Substitutions in a minibinder against a bacterial DksA C4-type domain-containing protein

Target sequence: MADIISLENKFQEAREKKVAADRKRKLQAVRAVLQEAKGILTCEKCHQELDDEAAHRERDLRVPYVFCDSCAEEYVDYIERLQGRGDQTCYWRNRQWFDVWRRWIDYRGTIDTYLQSKEFRQLLEELKQVGPFE

Starting binder, 87 residues: GLKVKNYGLTPKNKEVIEEVAKTIPHNPERGLAQIFMPLELNKPKPEDSEKEKKEREALRAVFQAIVDDPSASSEEQVEFLQELVKQ

The two are predicted to dock like this:
Amino acid sequence: MADIISLENKFQEAREKKVAADRKRKLQAVRAVLQEAKGILTCEKCHQELDDEAAHRERDLRVPYVFCDSCAEEYVDYIERLQGRGDQTCYWRNRQWFDVWRRWIDYRGTIDTYLQSKEFRQLLEELKQVGPFE
Amino acid sequence: GLKVKNYGLTPKNKEVIEEVAKTIPHNPERGLAQIFMPLELNKPKPEDSEKEKKEREALRAVFQAIVDDPSASSEEQVEFLQELVKQ
Repeated sequence: MADIISLENKFQEAREKKVAADRKRKLQAVRAVLQEAKGILTCEKCHQELDDEAAHRERDLRVPYVFCDSCAEEYVDYIERLQGRGDQTCYWRNRQWFDVWRRWIDYRGTIDTYLQSKEFRQLLEELKQVGPFE
Repeated sequence: GLKVKNYGLTPKNKEVIEEVAKTIPHNPERGLAQIFMPLELNKPKPEDSEKEKKEREALRAVFQAIVDDPSASSEEQVEFLQELVKQ
């Protein structure tokens, strides 16, 4: 005859394992969309680390992303090409290169939309209520 | 607020407007750069043809209207831009 107390303990352990697994999945989902290199600034597109000089550099034209100088220059050229202008000497900035930039901007906007969604905000709130030390 | 009217926009103008509209609603910290960048890139040049001059003026007028109405929310700015693209 099975011990009722022993069976209850097994059910409780299974529930606790499921809760821990669910929390791990939630944390992984947040980490997949957020970059958290606190104190280390990186380019949003190529991910190279930005040094203090690059981070404080005054630019003639401010771009809407945190970019290294190379990516910022490419972004400006991409916007000029939308207007029928752009650096014609850069043969490697072909149709495929243009499509890479278009898709990256679309992806960035889609990620930003997800970060503002009700469900993602609820996810963040749930993770804060349990606390990081548990 | 922001009034949708006929700015004489070309398809190239609408490409830029659509690009800006994709990013404003989401991250207001990007919004000032998104508004001022088209204004800076389309400053008139002496060598412009009349067609190029009108094209630059049309795009600048759209973003200048946003600058001139600082009370408009990001949502109102996006709605304005999206309606212009549909024309």

The site on this DksA C4-type domain-containing protein spans two helical stretches, Y75 to Q83 and I105 to Q116, and loop residues that include E44, L61 to Y65, G84 and R85. The binder meets it mainly with its first two helices. All structures and binding effects here are computed, so they are presumably reasonable guesses, not measurements. Each mutant is made from the baseline, the best design up to that point.

Binder H26 hydrogen-bonds to target G109 and T113, while binder L41 rests against target L61 and I79. Does H26D with L41D sacrifice binding strength?

Prediction: Yes, a great deal of predicted strength is sacrificed. No reliable bound arrangement emerges. One aspartate may be repelled by target D112, and the other puts charge against a hydrophobic patch, so either could be responsible.

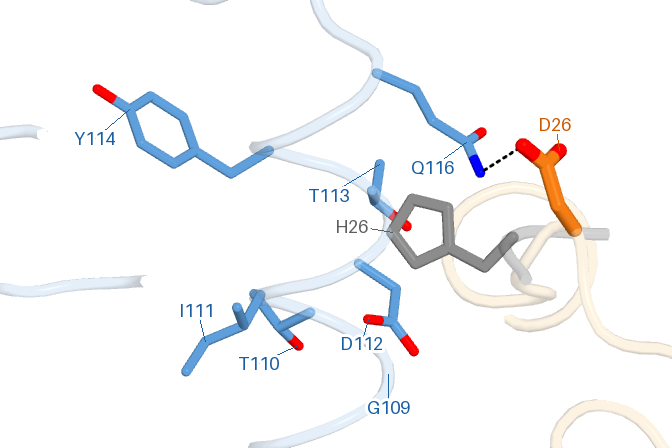
H26D near target G109, D112 and T113, with the old side chain gray, the new one orange and target residues blue. Only one of the repeated predictions is pictured each time, with dashes for its possible hydrogen bonds; the discussion ignores those that don't recur across predictions.

In helix 1, binder K12 touches target Q83 and G84, and binder E15 touches target L82. Briefly: K12D plus E15L, and binding?

Prediction: No appreciable effect is expected, and the baseline stays. The aspartate still reaches target Q83 and the leucine meets target L82. The hydrogen bond from binder H26 to target T113 disappears, suggesting that it is dispensable.

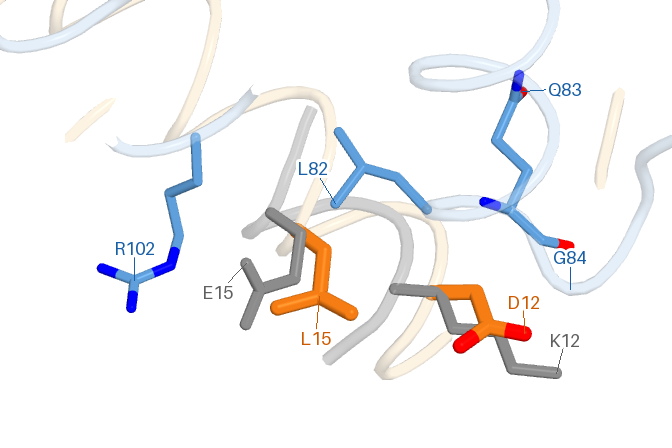
K12D and E15L with target L82, Q83, G84 and R102.

Binder K12 lies against target Q83 and G84, binder loop residue N27 grazes target D112, and binder R56 in helix 3 sits near the like-charged target R85. Any binding penalty from K12R, N27Q and R56F?

Prediction: Yes, a large computed penalty. The binder can no longer be placed with confidence. The contacts do not explain this, since two substitutions are conservative and the third removes an apparent repulsion.

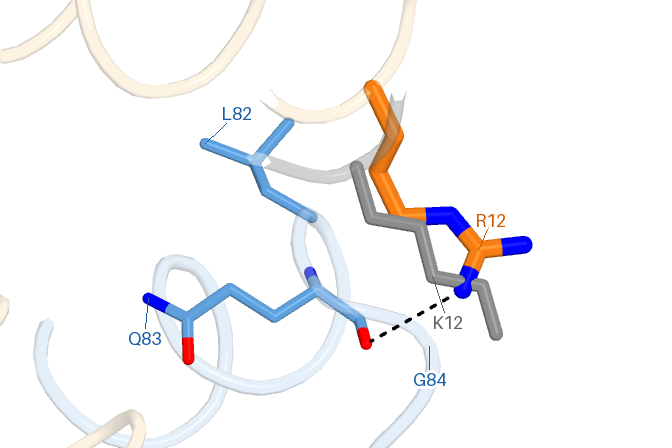
K12R beside target L82, Q83 and G84.

Binder H26 hydrogen-bonds to target G109 and T113, and binder N42 in helix 2 to target Q83 and R85. What would you expect H26Y with N42Y to do to binding, if anything?

Prediction: Probably weaken it greatly. The modelled complex is too uncertain to show new contacts. Tyrosine may be too bulky to reproduce the close polar contacts at one or both positions.

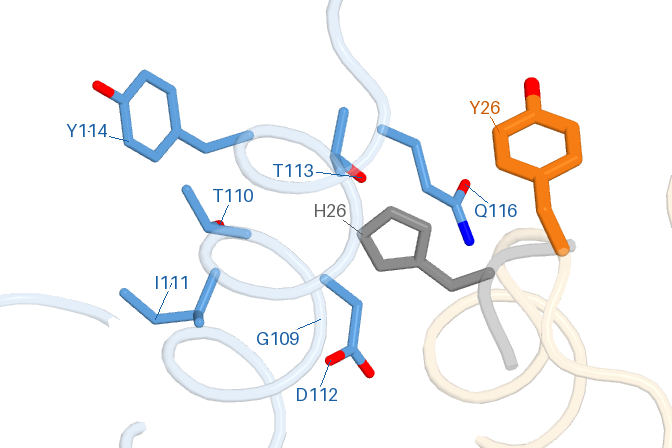
H26Y beside target G109, D112, T113 and Q116.

Binder E19 in helix 1 leans on target Y78, L82 and I105, and binder H26 on target G109, D112 and T113. Is E19R with H26Y a neutral change as far as binding goes?

Prediction: No, it is predicted to be highly detrimental, leaving no convincing placement. H26Y has now appeared in two poor mutants, which casts suspicion on its larger ring, although the charge reversal at binder position 19 could also matter.

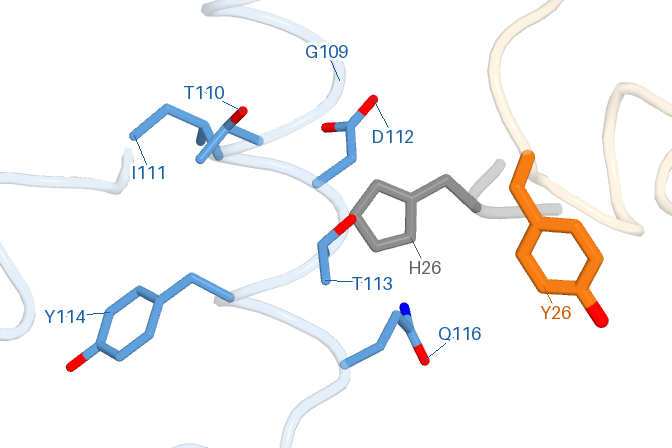
H26Y laid onto the baseline's pose, near target G109, D112 and T113.

Binder R30 in helix 2 forms salt bridges with target E44 and D112 and hydrogen-bonds to the backbone of target P64. Binder N42 bonds to target Q83 and R85. Is R30L with N42L an upgrade over the baseline for binding?

Prediction: No, it is a steep computed downgrade, with no dependable complex. A leucine side chain offers neither charge nor hydrogen bonds, so both polar attachments are presumably lost.

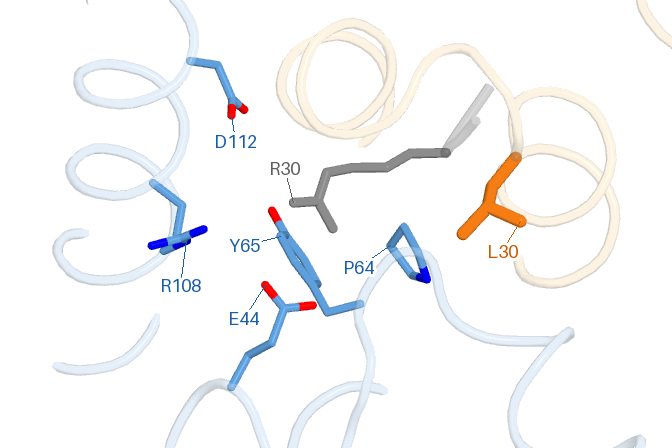
R30L among target E44, P64, Y65, R108 and D112.

Binder N27 brushes target D112, binder R30 pairs with target E44 and D112, and binder R56 lies near target R85. Do N27Y, R30V and R56M sacrifice binding strength?

Prediction: Yes, modelled strength falls sharply, and the binder's position becomes uncertain. Valine cannot bridge two acidic residues, a plausible cause, though the other substitutions may contribute.

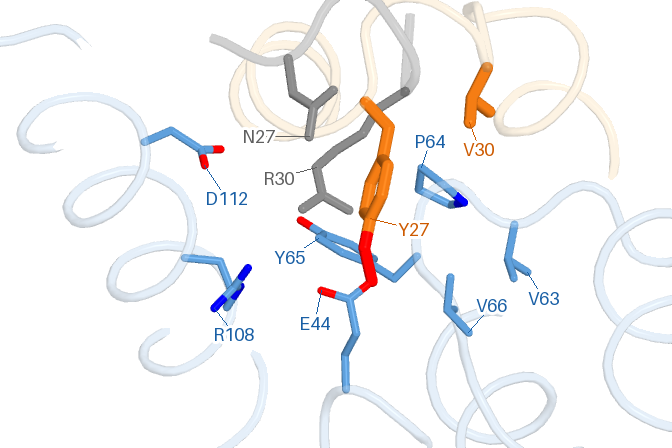
R30V and N27Y with target E44, P64, Y65 and D112.

Binder K12 contacts target Q83 and G84, and binder N42 hydrogen-bonds to target Q83 and R85. Briefly: K12E plus N42L, and binding?

Prediction: The pair severely impairs predicted binding, and no clear docking remains. An acidic residue at binder position 12 is tolerated in the K12D mutant, so losing the asparagine's hydrogen bonds seems the likelier cause.

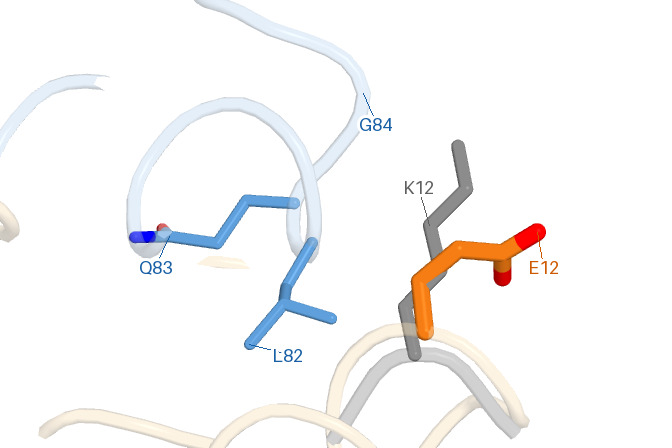
K12E beside target L82, Q83 and G84.

Binder E15 touches target L82, binder L41 nestles against target L61 and I79, and binder R56 neighbors target R85. Any binding penalty from E15Q, L41A and R56P?

Prediction: Yes, a heavy penalty is expected. No trustworthy interface forms. Alanine may leave the hydrophobic patch poorly covered, while proline could distort the binder's third helix.

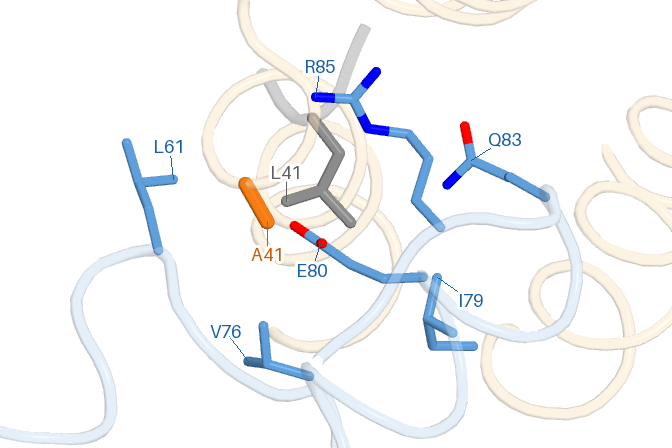
L41A with target L61, V76, I79 and R85.

Binder K22 in helix 1 makes a salt bridge with target D106, and binder M37 in helix 2 sits among target L61, Y75 and I79. What would you expect K22S with M37R to do to binding?

Prediction: Probably weaken it drastically, with no settled arrangement in the model. Serine gives up the salt bridge and arginine brings charge into nonpolar surroundings; either could be costly.

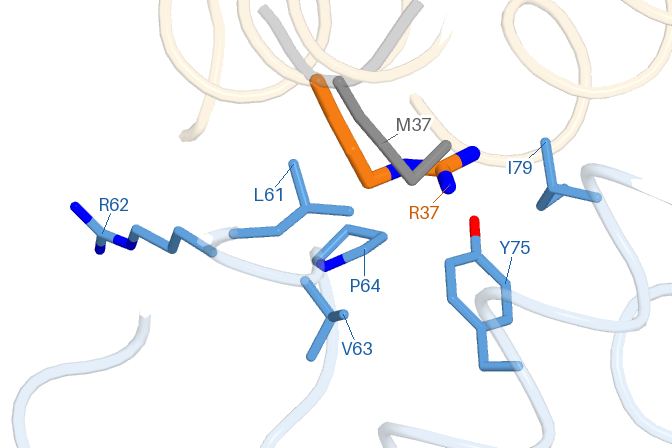
M37R laid onto the baseline's pose, near target L61, Y75 and I79.

Binder E15 lies against target L82, and binder Q34 in helix 2 against target P64. Is E15L with Q34L a neutral change for binding?

Prediction: No, it is predicted to be beneficial, and both substitutions enter the baseline. Binder L15 only skims target L82, while binder L34 rests on target P64. Binder M37, E40 and L41 all gain contact with target R62, though the methionine leaves target Y75 and that leucine leaves target L61. Because E15L brings no gain alongside K12D, Q34L is the likelier contributor, perhaps because leucine suits the nonpolar proline ring.

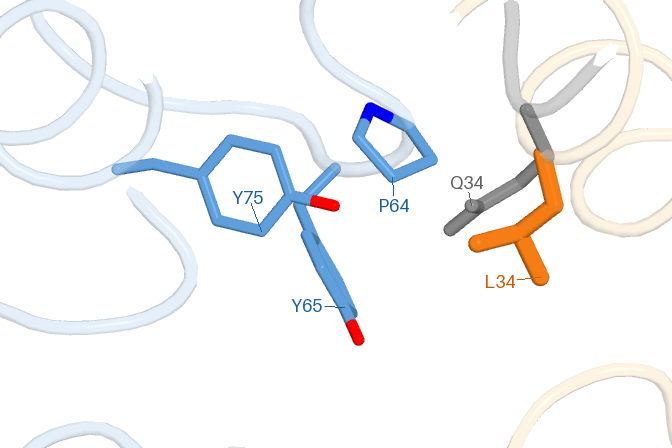
Q34L with target P64, Y65 and Y75.

Binder E40 now touches target L61 and R62, and binder L41 touches target R62, V76 and I79. Is E40W with L41H an upgrade over the baseline for binding?

Prediction: No, it is a major predicted downgrade, without a credible bound structure. Tryptophan adds bulk and removes a negative charge near target R62, and histidine may be too polar for target V76 and I79.

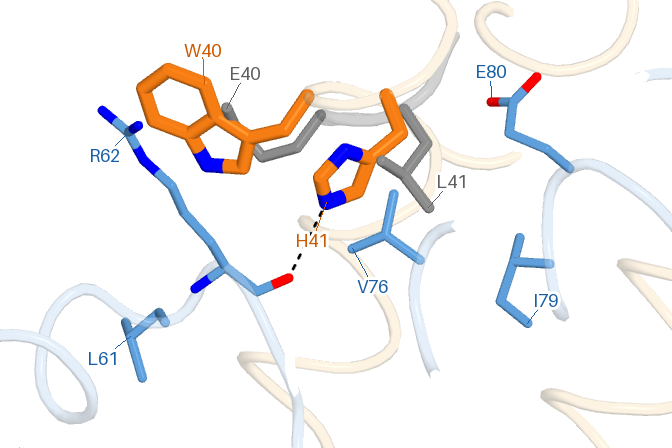
L41H and E40W near target L61, R62, V76 and I79.

Binder E19 meets target L82 and I105, binder L41 meets target R62, V76 and I79, and binder N42 bonds to target Q83 and R85. Do E19F, L41F and N42D sacrifice binding strength?

Prediction: Yes, much of the computed strength goes, and the interface is unresolved. Phenylalanine may fit poorly despite being hydrophobic, and aspartate lacks the hydrogen-bond donor of asparagine's side chain. The three effects cannot be separated.

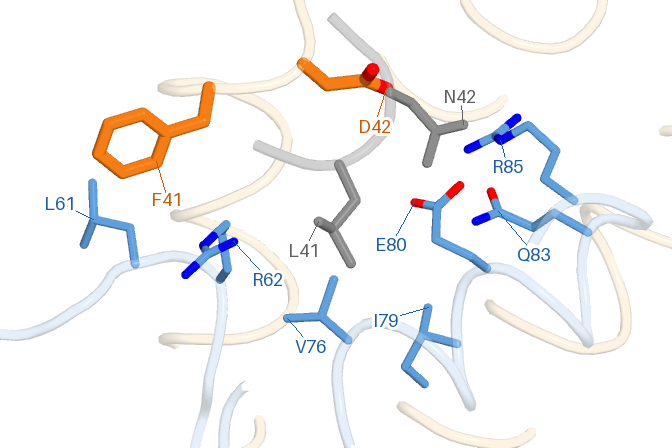
L41F and N42D laid onto the baseline's pose, near target V76, I79, Q83 and R85.

Binder P25, P38 and S74, in helices 1, 2 and 4, have no consistent contact with the target. Briefly: P25K, P38H and S74Y, and binding?

Prediction: They improve predicted binding, and all three join the baseline. Binder H38 lightly brushes target I79 and Q83, while the other two still make no lasting contact. Binder M37 gains contacts with target L61, V63 and Y75; binder M37 and E40 lose target R62, and binder E19 loses target I105. Replacing two prolines may let the helices settle more favorably, but no single substitution can be credited.

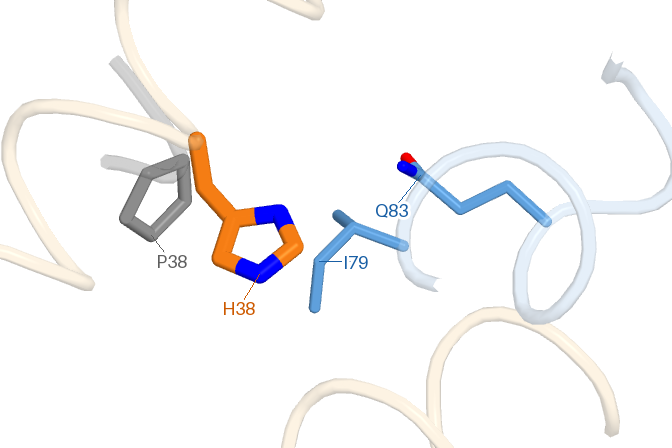
P38H beside target I79 and Q83.

Binder L15 skims target L82, binder H26 now hydrogen-bonds to target G109, T113 and Q116, and binder A33 in helix 2 touches target P64. Any binding penalty from L15V, H26Q and A33V?

Prediction: None is expected, and no bonus either, so the baseline stays. Binder V15 still skims target L82, and binder V33 reaches target R62, V63 and P64. Binder Q26 touches target G109 without the histidine's hydrogen bonds, and binder E19 loses a hydrogen bond to target Y78. Extra packing may offset these losses, or the bonds may matter little.

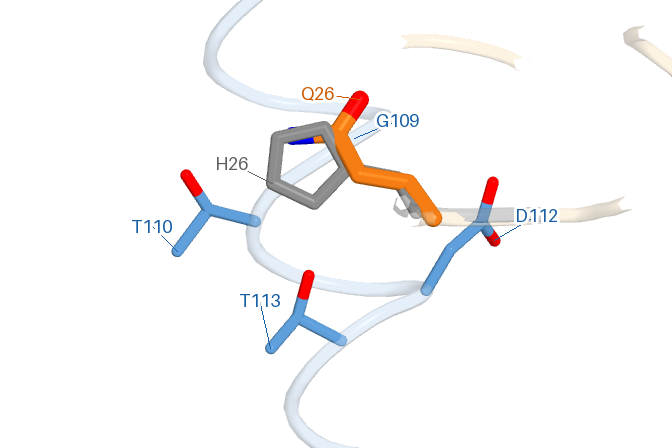
H26Q with target G109, T110, D112 and T113.

Binder H26 bonds to target G109, T113 and Q116, binder N27 now hydrogen-bonds to target D112, and binder R56 remains near target R85. What would you expect H26N, N27T and R56Y to do to binding?

Prediction: Probably weaken it substantially; the model finds no firm placement. Asparagine may lack the reach of histidine or glutamine, and threonine may miss target D112. Every mutant replacing binder R56 also fares badly, for reasons its contacts do not reveal.

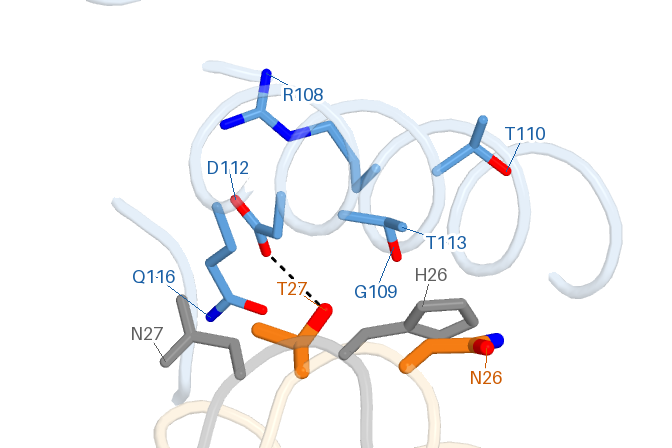
H26N and N27T near target G109, D112, T113 and Q116.

Binder L15 grazes target L82, binder E19 hydrogen-bonds to target Y78, and binder H38 brushes target I79 and Q83. Is the combination of L15F, E19R and H38N neutral for binding?

Prediction: No, it is strongly detrimental in the model, and the binder docks differently. Binder F15 lies against target L41, L50 and A55, binder R19 forms salt bridges with target E36 and E44, and binder N38 just reaches target I40. The arginine may favor this other acidic patch, but attractive contacts in a new location need not mean a better complex.

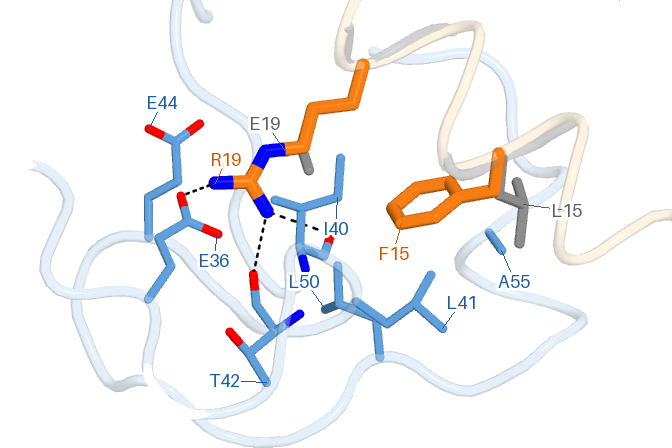
E19R and L15F near target E36, L41, E44 and L50, with the baseline binder laid onto the mutant's pose.

Binder H26 bonds to target G109, T113 and Q116, and binder R30 bridges target E44 and D112. Is H26N with R30M an upgrade over the baseline for binding?

Prediction: No, it is a large computed downgrade, with no well-defined complex. Methionine keeps much of arginine's length but none of its charge. This fits a need for the salt bridges, although H26N could also be to blame.

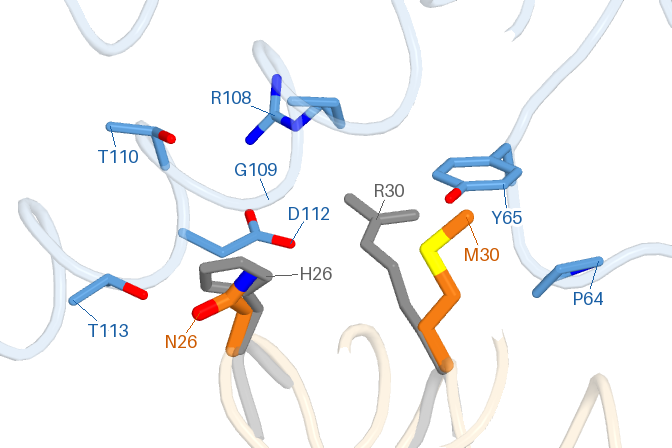
R30M and H26N laid onto the baseline's pose, near target P64, Y65, G109 and D112.

The best design overall carries E15L, P25K, Q34L, P38H and S74Y. Its modelled interface is confident, and it is predicted to bind far better than the starting binder.

Final sequence: GLKVKNYGLTPKNKLVIEEVAKTIKHNPERGLALIFMHLELNKPKPEDSEKEKKEREALRAVFQAIVDDPSASYEEQVEFLQELVKQ

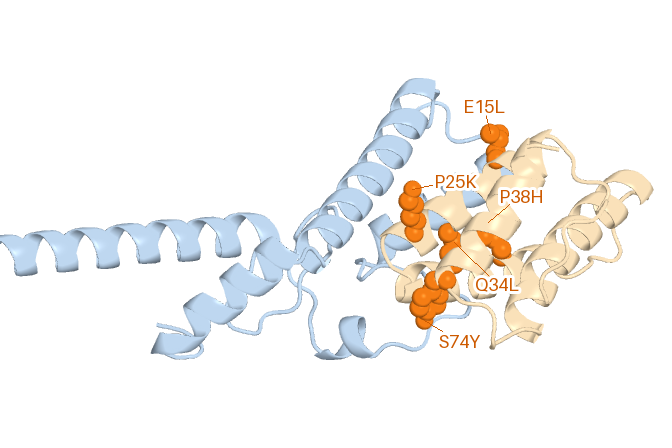
The whole final complex, with the target pale blue, the binder pale orange and side chains that differ from the start as orange spheres.

The predictions favor a binder whose second helix carries a nonpolar face: alanine or valine at 33 and leucine at 34 against target P64, methionine at 37 among target L61, V63, Y75, V76 and I79, and leucine at 41 by target L61 and E80. Polar residues flank this face, with binder R30 bridging target E44 and D112 and binder N42 bonding to target Q83 and R85. Elsewhere on the binder, they favor glutamate at 19 facing target Y78, histidine or perhaps glutamine at 26 against target G109, asparagine at 27 by target D112, and possibly helices free of proline at 25 and 38.

Since the substitutions come in groups, the warnings are inferences. The predictions argue against nonpolar residues at binder position 30, charge at 37, aspartate, asparagine or tyrosine at 26, and the replacements tried for binder E19, N27, L41, N42 and R56.